Nanobody mutations against a Demequina MarR regulator

The target was a MarR family winged helix-turn-helix transcriptional regulator from Demequina.

Target sequence: MTSRTDHLADVATAAISVARKIQSVPFDDPGIVPLCHLDRIVIRHIDRFPGLQPSEVAADLGLQASNTSTAIRSLTRLGLVEKRTDGADRRAKHLHLTAAGEDVGRRVRGEWAALLDPLVSSDEDAATLARALVALDDALNRHVGSHGALGPDHTEPGAQASTSVTPS

Starting nanobody (VHH): QVQLQESGGGLVQSGGSLRLSCAASRNIRSIYEVGWYRQAPGNQRELVASINAYDFTDYVDSVKGRFTISRDIAENTVYLQMNSLNPEDTAVYYCKGIRGPSGVGGDYWGKGTQVTVSS

The two are predicted to dock like this:
Amino acid sequence: MTSRTDHLADVATAAISVARKIQSVPFDDPGIVPLCHLDRIVIRHIDRFPGLQPSEVAADLGLQASNTSTAIRSLTRLGLVEKRTDGADRRAKHLHLTAAGEDVGRRVRGEWAALLDPLVSSDEDAATLARALVALDDALNRHVGSHGALGPDHTEPGAQASTSVTPS
Amino acid sequence: QVQLQESGGGLVQSGGSLRLSCAASRNIRSIYEVGWYRQAPGNQRELVASINAYDFTDYVDSVKGRFTISRDIAENTVYLQMNSLNPEDTAVYYCKGIRGPSGVGGDYWGKGTQVTVSS
């Protein structure tokens, strides 16, 4: 029988290999401007979660601040991302896609879905894979925070204070 | 800033049903996870159910099969359908939002809505 140690090692090895293979496949859609791997991940994340600050994007994706800043500058120069003021702290800029950015984000999502569609045979299998990978990614965000990397997350009663507007 | 407002609480007899609503001040797509928590007098606040941006749900064991969490992006609202209520479900129910999967931006809490289940 395969041990827990073997399963966990396989999960790590497979996740790394899958990520590299997905990144290696060129996009077919000519409507997508050339984007490096990091730009694709960042634009997808802003598409998914509009209104994040650059530091939140870095934390969510496990990226260094410099790499995140470079991707945001690239996407902004391409007219795909813009910064907006949220009102509460006028120096805090929140990232949003432009209309062009929304189109590119949709096309990037489409390219990744089209790649995987013939490779994942059922809706149930797709959902199972997505749930497992998202759960592991969430757990890694919490673990990386405890080791001082970007993106601390506290699912336990934590050191990080609640930002609730209305204490209960 | 995201503000959350709960509604739909009230008094209901044992065996009855209620539907709680959590309305967000911003597009709910911009919130990674919304959870319903409850706090009875003398107890700590506990997670009841959560739903994330991928529509994956989670429930505490005591409510599985009785409660259903869902979201409606068009109405910008997360719902908690509570069926087969019993007096142990009596609590103030709060919704909580997390902006991104890392939680770095912190949590957003509603003001709460009272649910009282009479025997």

All structures and binding effects here were predicted rather than measured, and they may be mistaken.

The first design made the mutation F56→L in CDR2 of the starting nanobody (numbered sequentially, not by an antibody scheme). F56 had rested against A130, R131 and V134 on a target helix. The predicted effect was negative, and the mutation was dropped. The variant could not be placed reliably on the target, but leucine probably covered this patch less well than the broad phenyl ring.

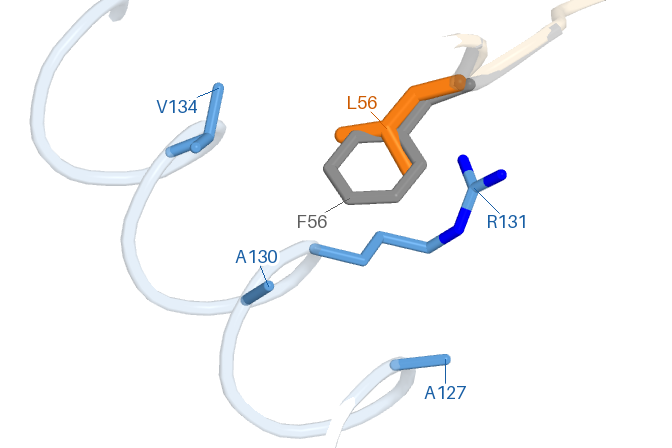
F56→L overlaid on the earlier pose near target A130, R131 and V134, with the old side chain gray, the new one orange and target residues blue. Throughout, dashed lines are the polar contacts of just the one model drawn; the text counts only contacts that most of the models share.

F56→H was then paired with G105→D in CDR3, where the glycine backbone had hydrogen-bonded to target E56. The pair was predicted to destabilize the complex and was not kept. No dependable pose emerged. Histidine may have been too polar for the patch around target V134, and aspartate may have repelled target E56.

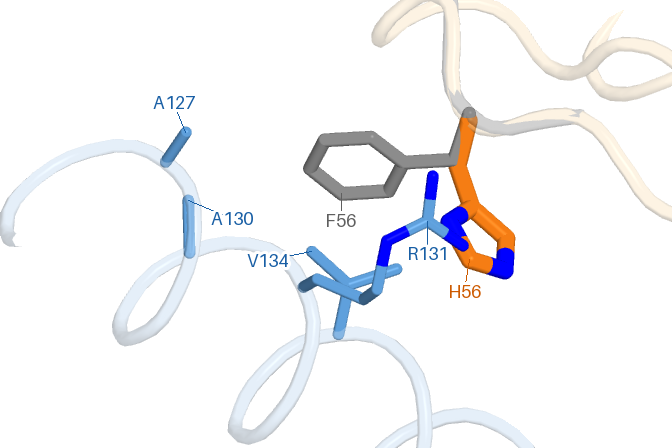
F56→H overlaid on the earlier pose, beside target A127, A130, R131 and V134.

Another design combined S30→T in CDR1 with G106→R in CDR3. S30 had touched target P50, while G106 had no consistent partner. The predicted effect was negative, so the starting nanobody remained the current lead. The binding geometry was too uncertain to show whether the branched threonine or the bulky, charged arginine was responsible.

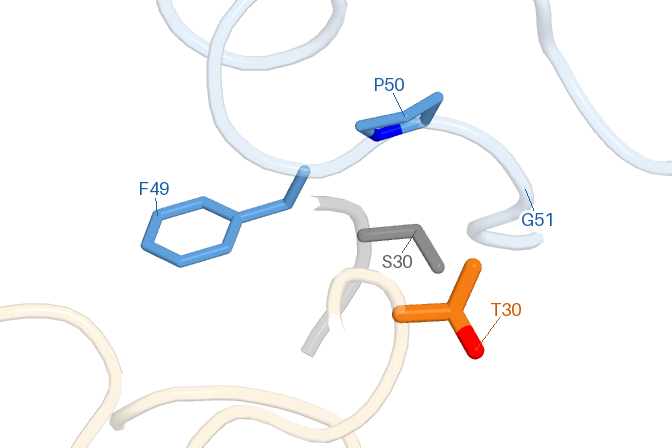
S30→T beside target F49, P50 and G51.

Y32→F removed the hydroxyl from a CDR1 tyrosine that lay against target F49 and hydrogen-bonded to target D138. This was predicted to destabilize the complex, and tyrosine stayed. The new contacts could not be assigned, but since phenylalanine retains the ring, losing the hydrogen bond was the likely cause.

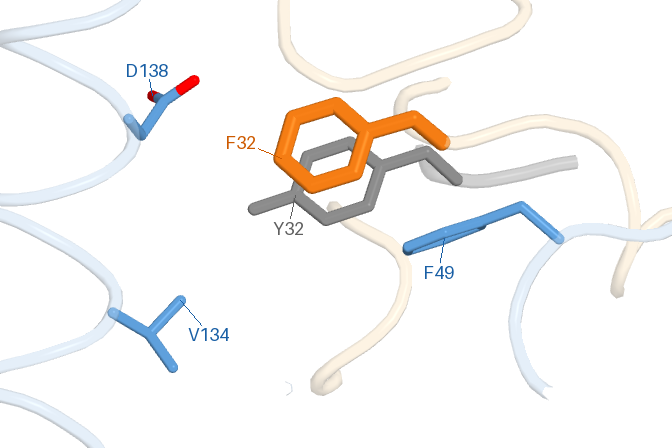
Y32→F with target F49, V134 and D138.

G103→R replaced a CDR3 glycine that had only grazed target D60. The predicted effect was positive, and this design became the current lead. The nanobody shifted, and R103 formed a salt bridge with target D138 while lying against target R142. Reaching the aspartate with a long cationic side chain apparently outweighed the repulsion between the arginines.

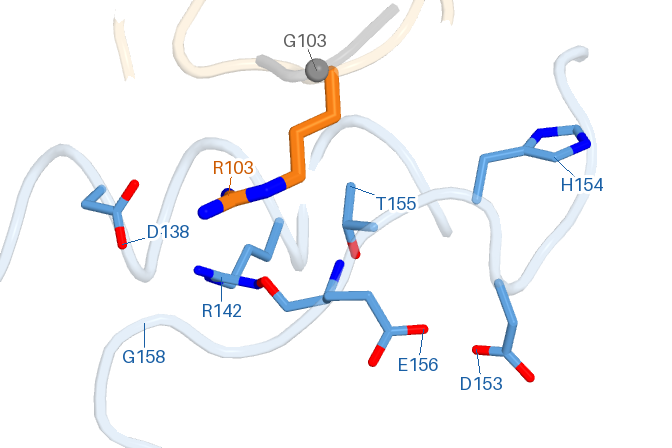
G103→R with target D138, R142 and the loop from D153 to E156.

Y54→R and R103→Y were made together on that background. Y54, in CDR2, had contacted target V134, and R103 had paired with target D138. The predicted effect was strongly negative, and neither mutation was retained. There was no trustworthy pose to inspect. Tyrosine could not supply the salt bridge, and arginine presumably suited the nonpolar valine poorly, but the two costs could not be separated.

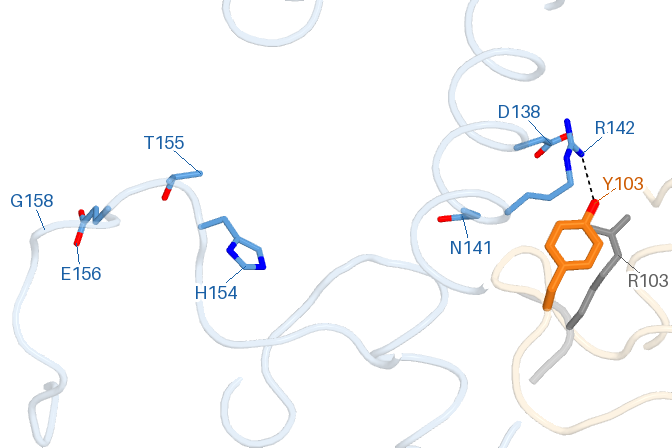
R103→Y near target D138, N141, R142 and H154.

G100→S and G105→A gave small side chains to two CDR3 glycines, which in the current lead had only brushed target D60 and E56, respectively. Together they were predicted to stabilize the complex, and both were carried forward. In an adjusted pose, S100 touched target L52 and hydrogen-bonded to D60, while A105 sat against target E56. Nanobody R99 exchanged its salt bridge with target E56 for a hydrogen bond to the backbone of target P50. The added contacts may have helped, as may a stiffer loop with fewer glycines.

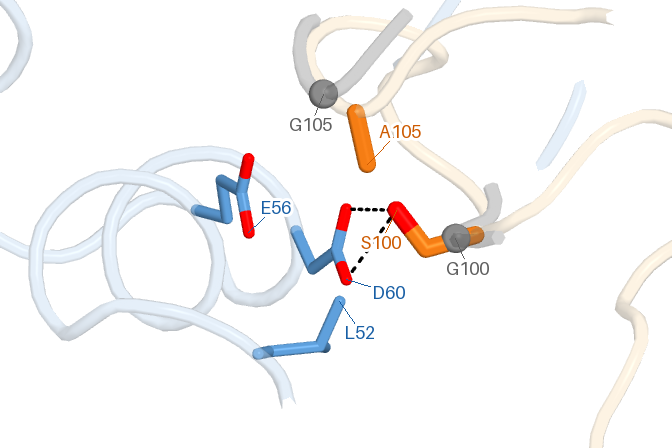
G100→S and G105→A with target L52, E56 and D60.

The next design introduced V104→L and D107→Q, also in CDR3. V104 had contacted target E56 and A59, and D107 had made no lasting contact. The predicted effect was positive, making this the current lead. The pose moved, with L104 against target E56, the Q107 backbone hydrogen-bonded to that of target H154, and nanobody Y108 resting on the same histidine. Removing a negative charge may have eased the approach to this acidic target loop, although the leucine could also have contributed.

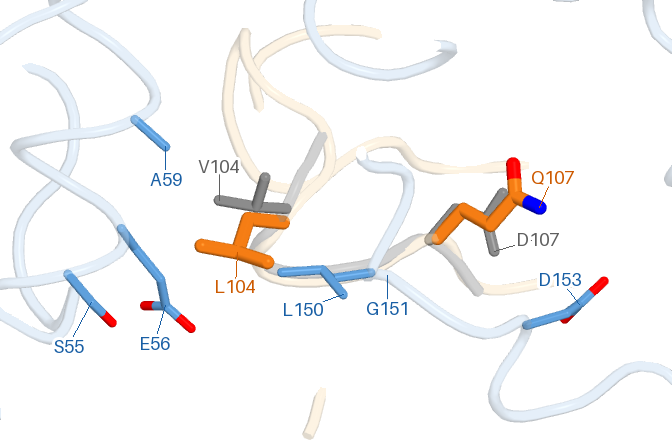
V104→L and D107→Q, with the old nanobody overlaid on the new pose, near target E56, A59, L150 and D153.

F56→V was tested with K96→F. F56 still covered target A130, R131 and V134, whereas K96, at the base of CDR3, had no regular target partner. Predicted to destabilize the complex, the pair was set aside. V56 reached only V134, and F96 found no steady contact. As the nanobody shifted, its Y54 lost target R48, and its Q107 and Y108 lost target H154. Nanobody R29 gained a backbone hydrogen bond to R48, but both it and nanobody R71 brought positive charge near that arginine. Reduced coverage of the helix was again a plausible cause, though K96→F may have disturbed CDR3.

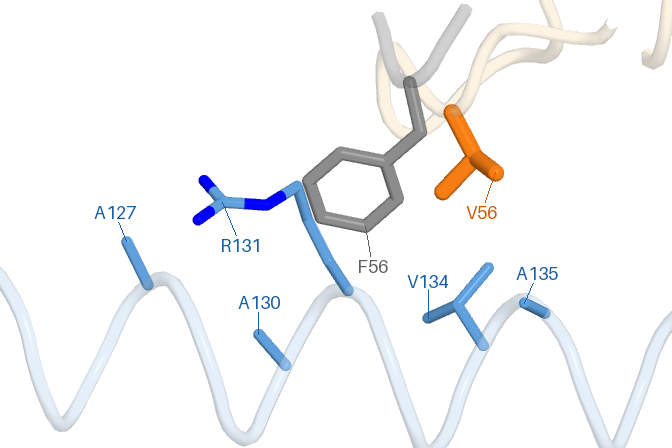
F56→V beside target A130, R131, V134 and A135.

S100→G and Y108→H altered the serine that met target L52 and D60 and the tyrosine that lay on target H154. This design was predicted to destabilize the complex greatly, and the current lead stood. G100 scarcely reached D60, and H108 had no persistent contact. In the altered pose, nanobody P101 lost target F49, nanobody L104 lost target E56, and the R99 hydrogen bond moved from the backbone of target P50 to G51. The two original side chains may have helped position the whole of CDR3.

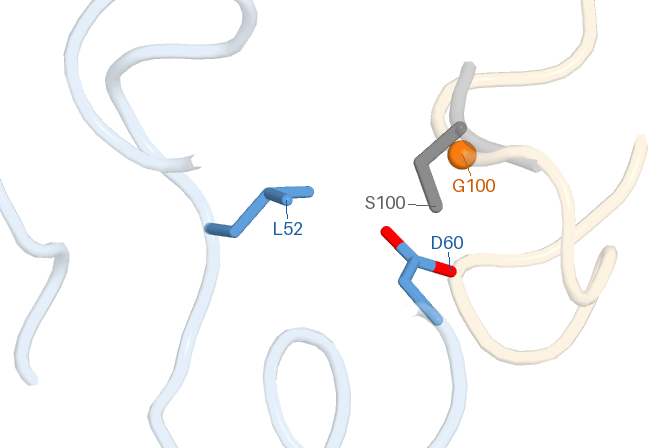
S100→G with target L52 and D60.

In CDR1, I31→Y was combined with Y32→F. I31 had made marginal contact with target F49, while Y32 had touched target F49 and D138 and hydrogen-bonded to the latter. The predicted effect was negative, and both were discarded. Y31 engaged F49 no better, F32 kept the ring contacts without the hydrogen bond, and nanobody R99 lost contact with target L52. Taken with Y32→F alone, this suggested that the hydroxyl mattered.

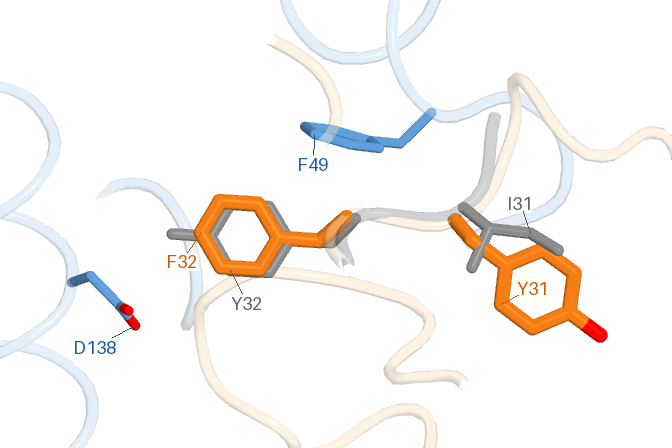
I31→Y and Y32→F with target F49 and D138.

A53→E and R103→E put acidic residues in CDR2 and CDR3. A53 had touched target F49 and hydrogen-bonded through its backbone to target R48, and R103 had engaged target D138 and R142. A large negative effect was predicted, leaving the current lead unchanged. E53 kept the F49 contact and formed a salt bridge with R48, but E103 had no steady partner. Nanobody Y54 traded its packing against R48 for a hydrogen bond, and nanobody S30 lost target P50. The new salt bridge apparently could not offset these losses, and D138 may have repelled E103.

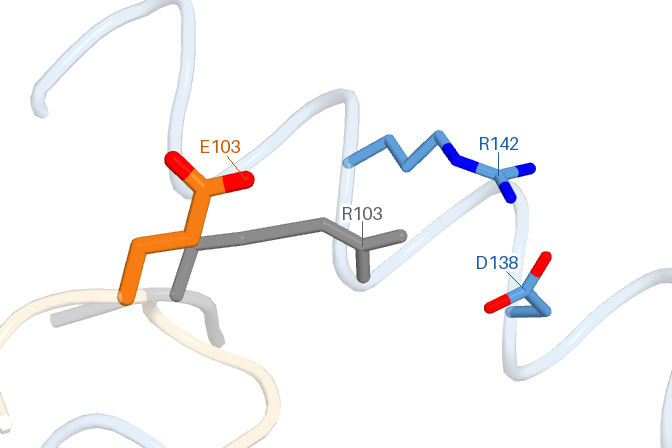
R103→E with target D138 and R142.

S100→P came with L104→F. S100 had contacted target L52 and hydrogen-bonded to D60, and L104 had leaned on target E56. The combination was predicted to destabilize the complex severely and was not adopted. Its placement on the target was unresolved. Proline lacks the hydroxyl and restricts the backbone, and phenylalanine may have been too bulky, so either could have distorted the loop.

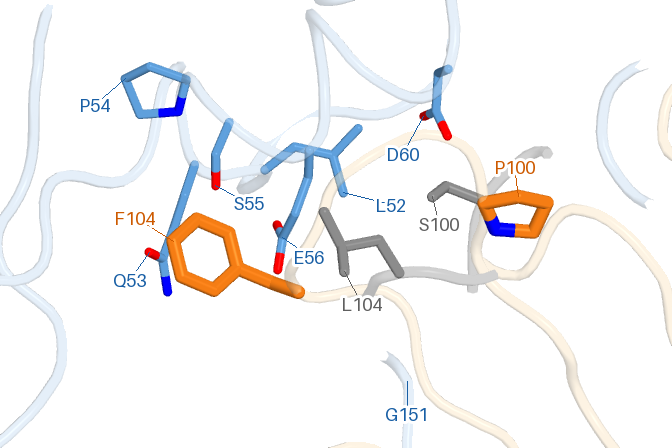
S100→P and L104→F overlaid on the earlier pose, near target L52, S55, E56 and D60.

L104→V and A105→R changed neighboring residues that both lay against target E56. The predicted effect was strongly negative, so leucine and alanine were kept. R105 touched E56 and formed a salt bridge with it, but the pose shifted and V104 only skimmed target A59 and L150. Nanobody S30 lost target P50, while nanobody R29 gained a hydrogen bond to the backbone of target D47. Fitting the arginine, shortening the leucine, or both probably cost more than the charge pair returned.

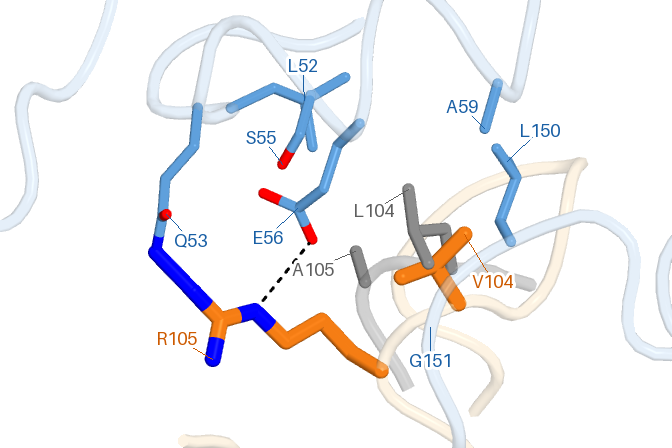
L104→V and A105→R with target L52, E56, A59 and L150.

S30→G and A105→G removed the side chains that had touched target P50 and E56, respectively. This was predicted to destabilize the complex substantially, and the design was dropped. G30 made only glancing contact with target R48 and F49. The G105 backbone hydrogen-bonded to target E56 and H154, but nanobody R99 lost target L52. Lost packing and greater loop flexibility may have outweighed the new bonds.

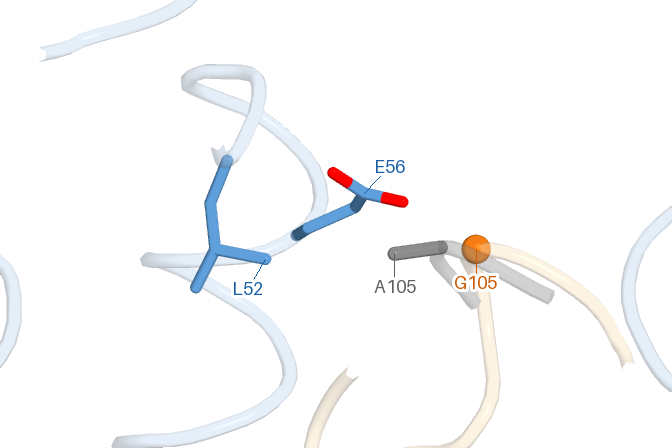
A105→G with target L52 and E56.

The best design overall carried G100→S, G103→R, V104→L, G105→A and D107→Q, all in CDR3. Their combined predicted effect relative to the starting nanobody was strongly positive, and the interface was modelled with moderate confidence.

Final nanobody: QVQLQESGGGLVQSGGSLRLSCAASRNIRSIYEVGWYRQAPGNQRELVASINAYDFTDYVDSVKGRFTISRDIAENTVYLQMNSLNPEDTAVYYCKGIRSPSRLAGQYWGKGTQVTVSS

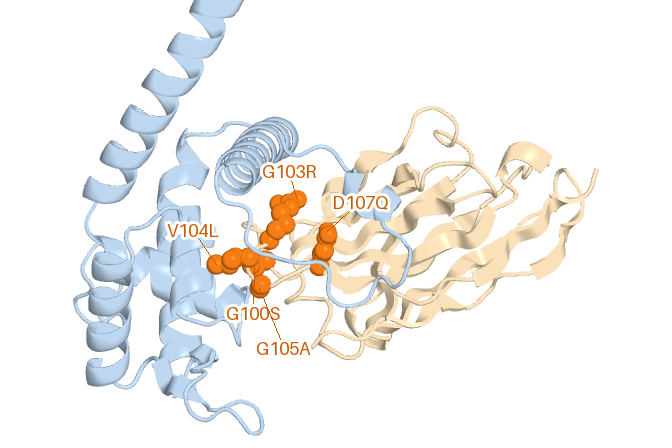
The whole final complex, with the target pale blue, the nanobody pale orange and the side chains that differ from the start as orange spheres.

The predictions favored a binder with aromatic residues against the target's nonpolar patches: F56 across target A130, R131 and V134, Y54 on target R48 and V134, and Y32 on target F49. Target D138 was best served by both the Y32 hydroxyl and an arginine at position 103. The evidence was clearest at nanobody positions 32, 56 and 103, each of which was mutated alone.

Paired mutations suggested that the target surface from L52 to D60 suited a closely fitted CDR3, with serine at 100, leucine at 104 and alanine at 105. Nanobody P101 and S102 also contacted target D60 but were never varied. Neutral Q107 and aromatic Y108 met target H154, and the small S30 and A53 fitted beside target R48 to P50. The predictions argued against shrinking F56, removing the Y32 hydroxyl and, in combination with other mutations, losing the positive charge at 103 or putting glycine at 30, 100 or 105. They also disfavored designs that gained a salt bridge at 53 or 105 while giving up established contacts.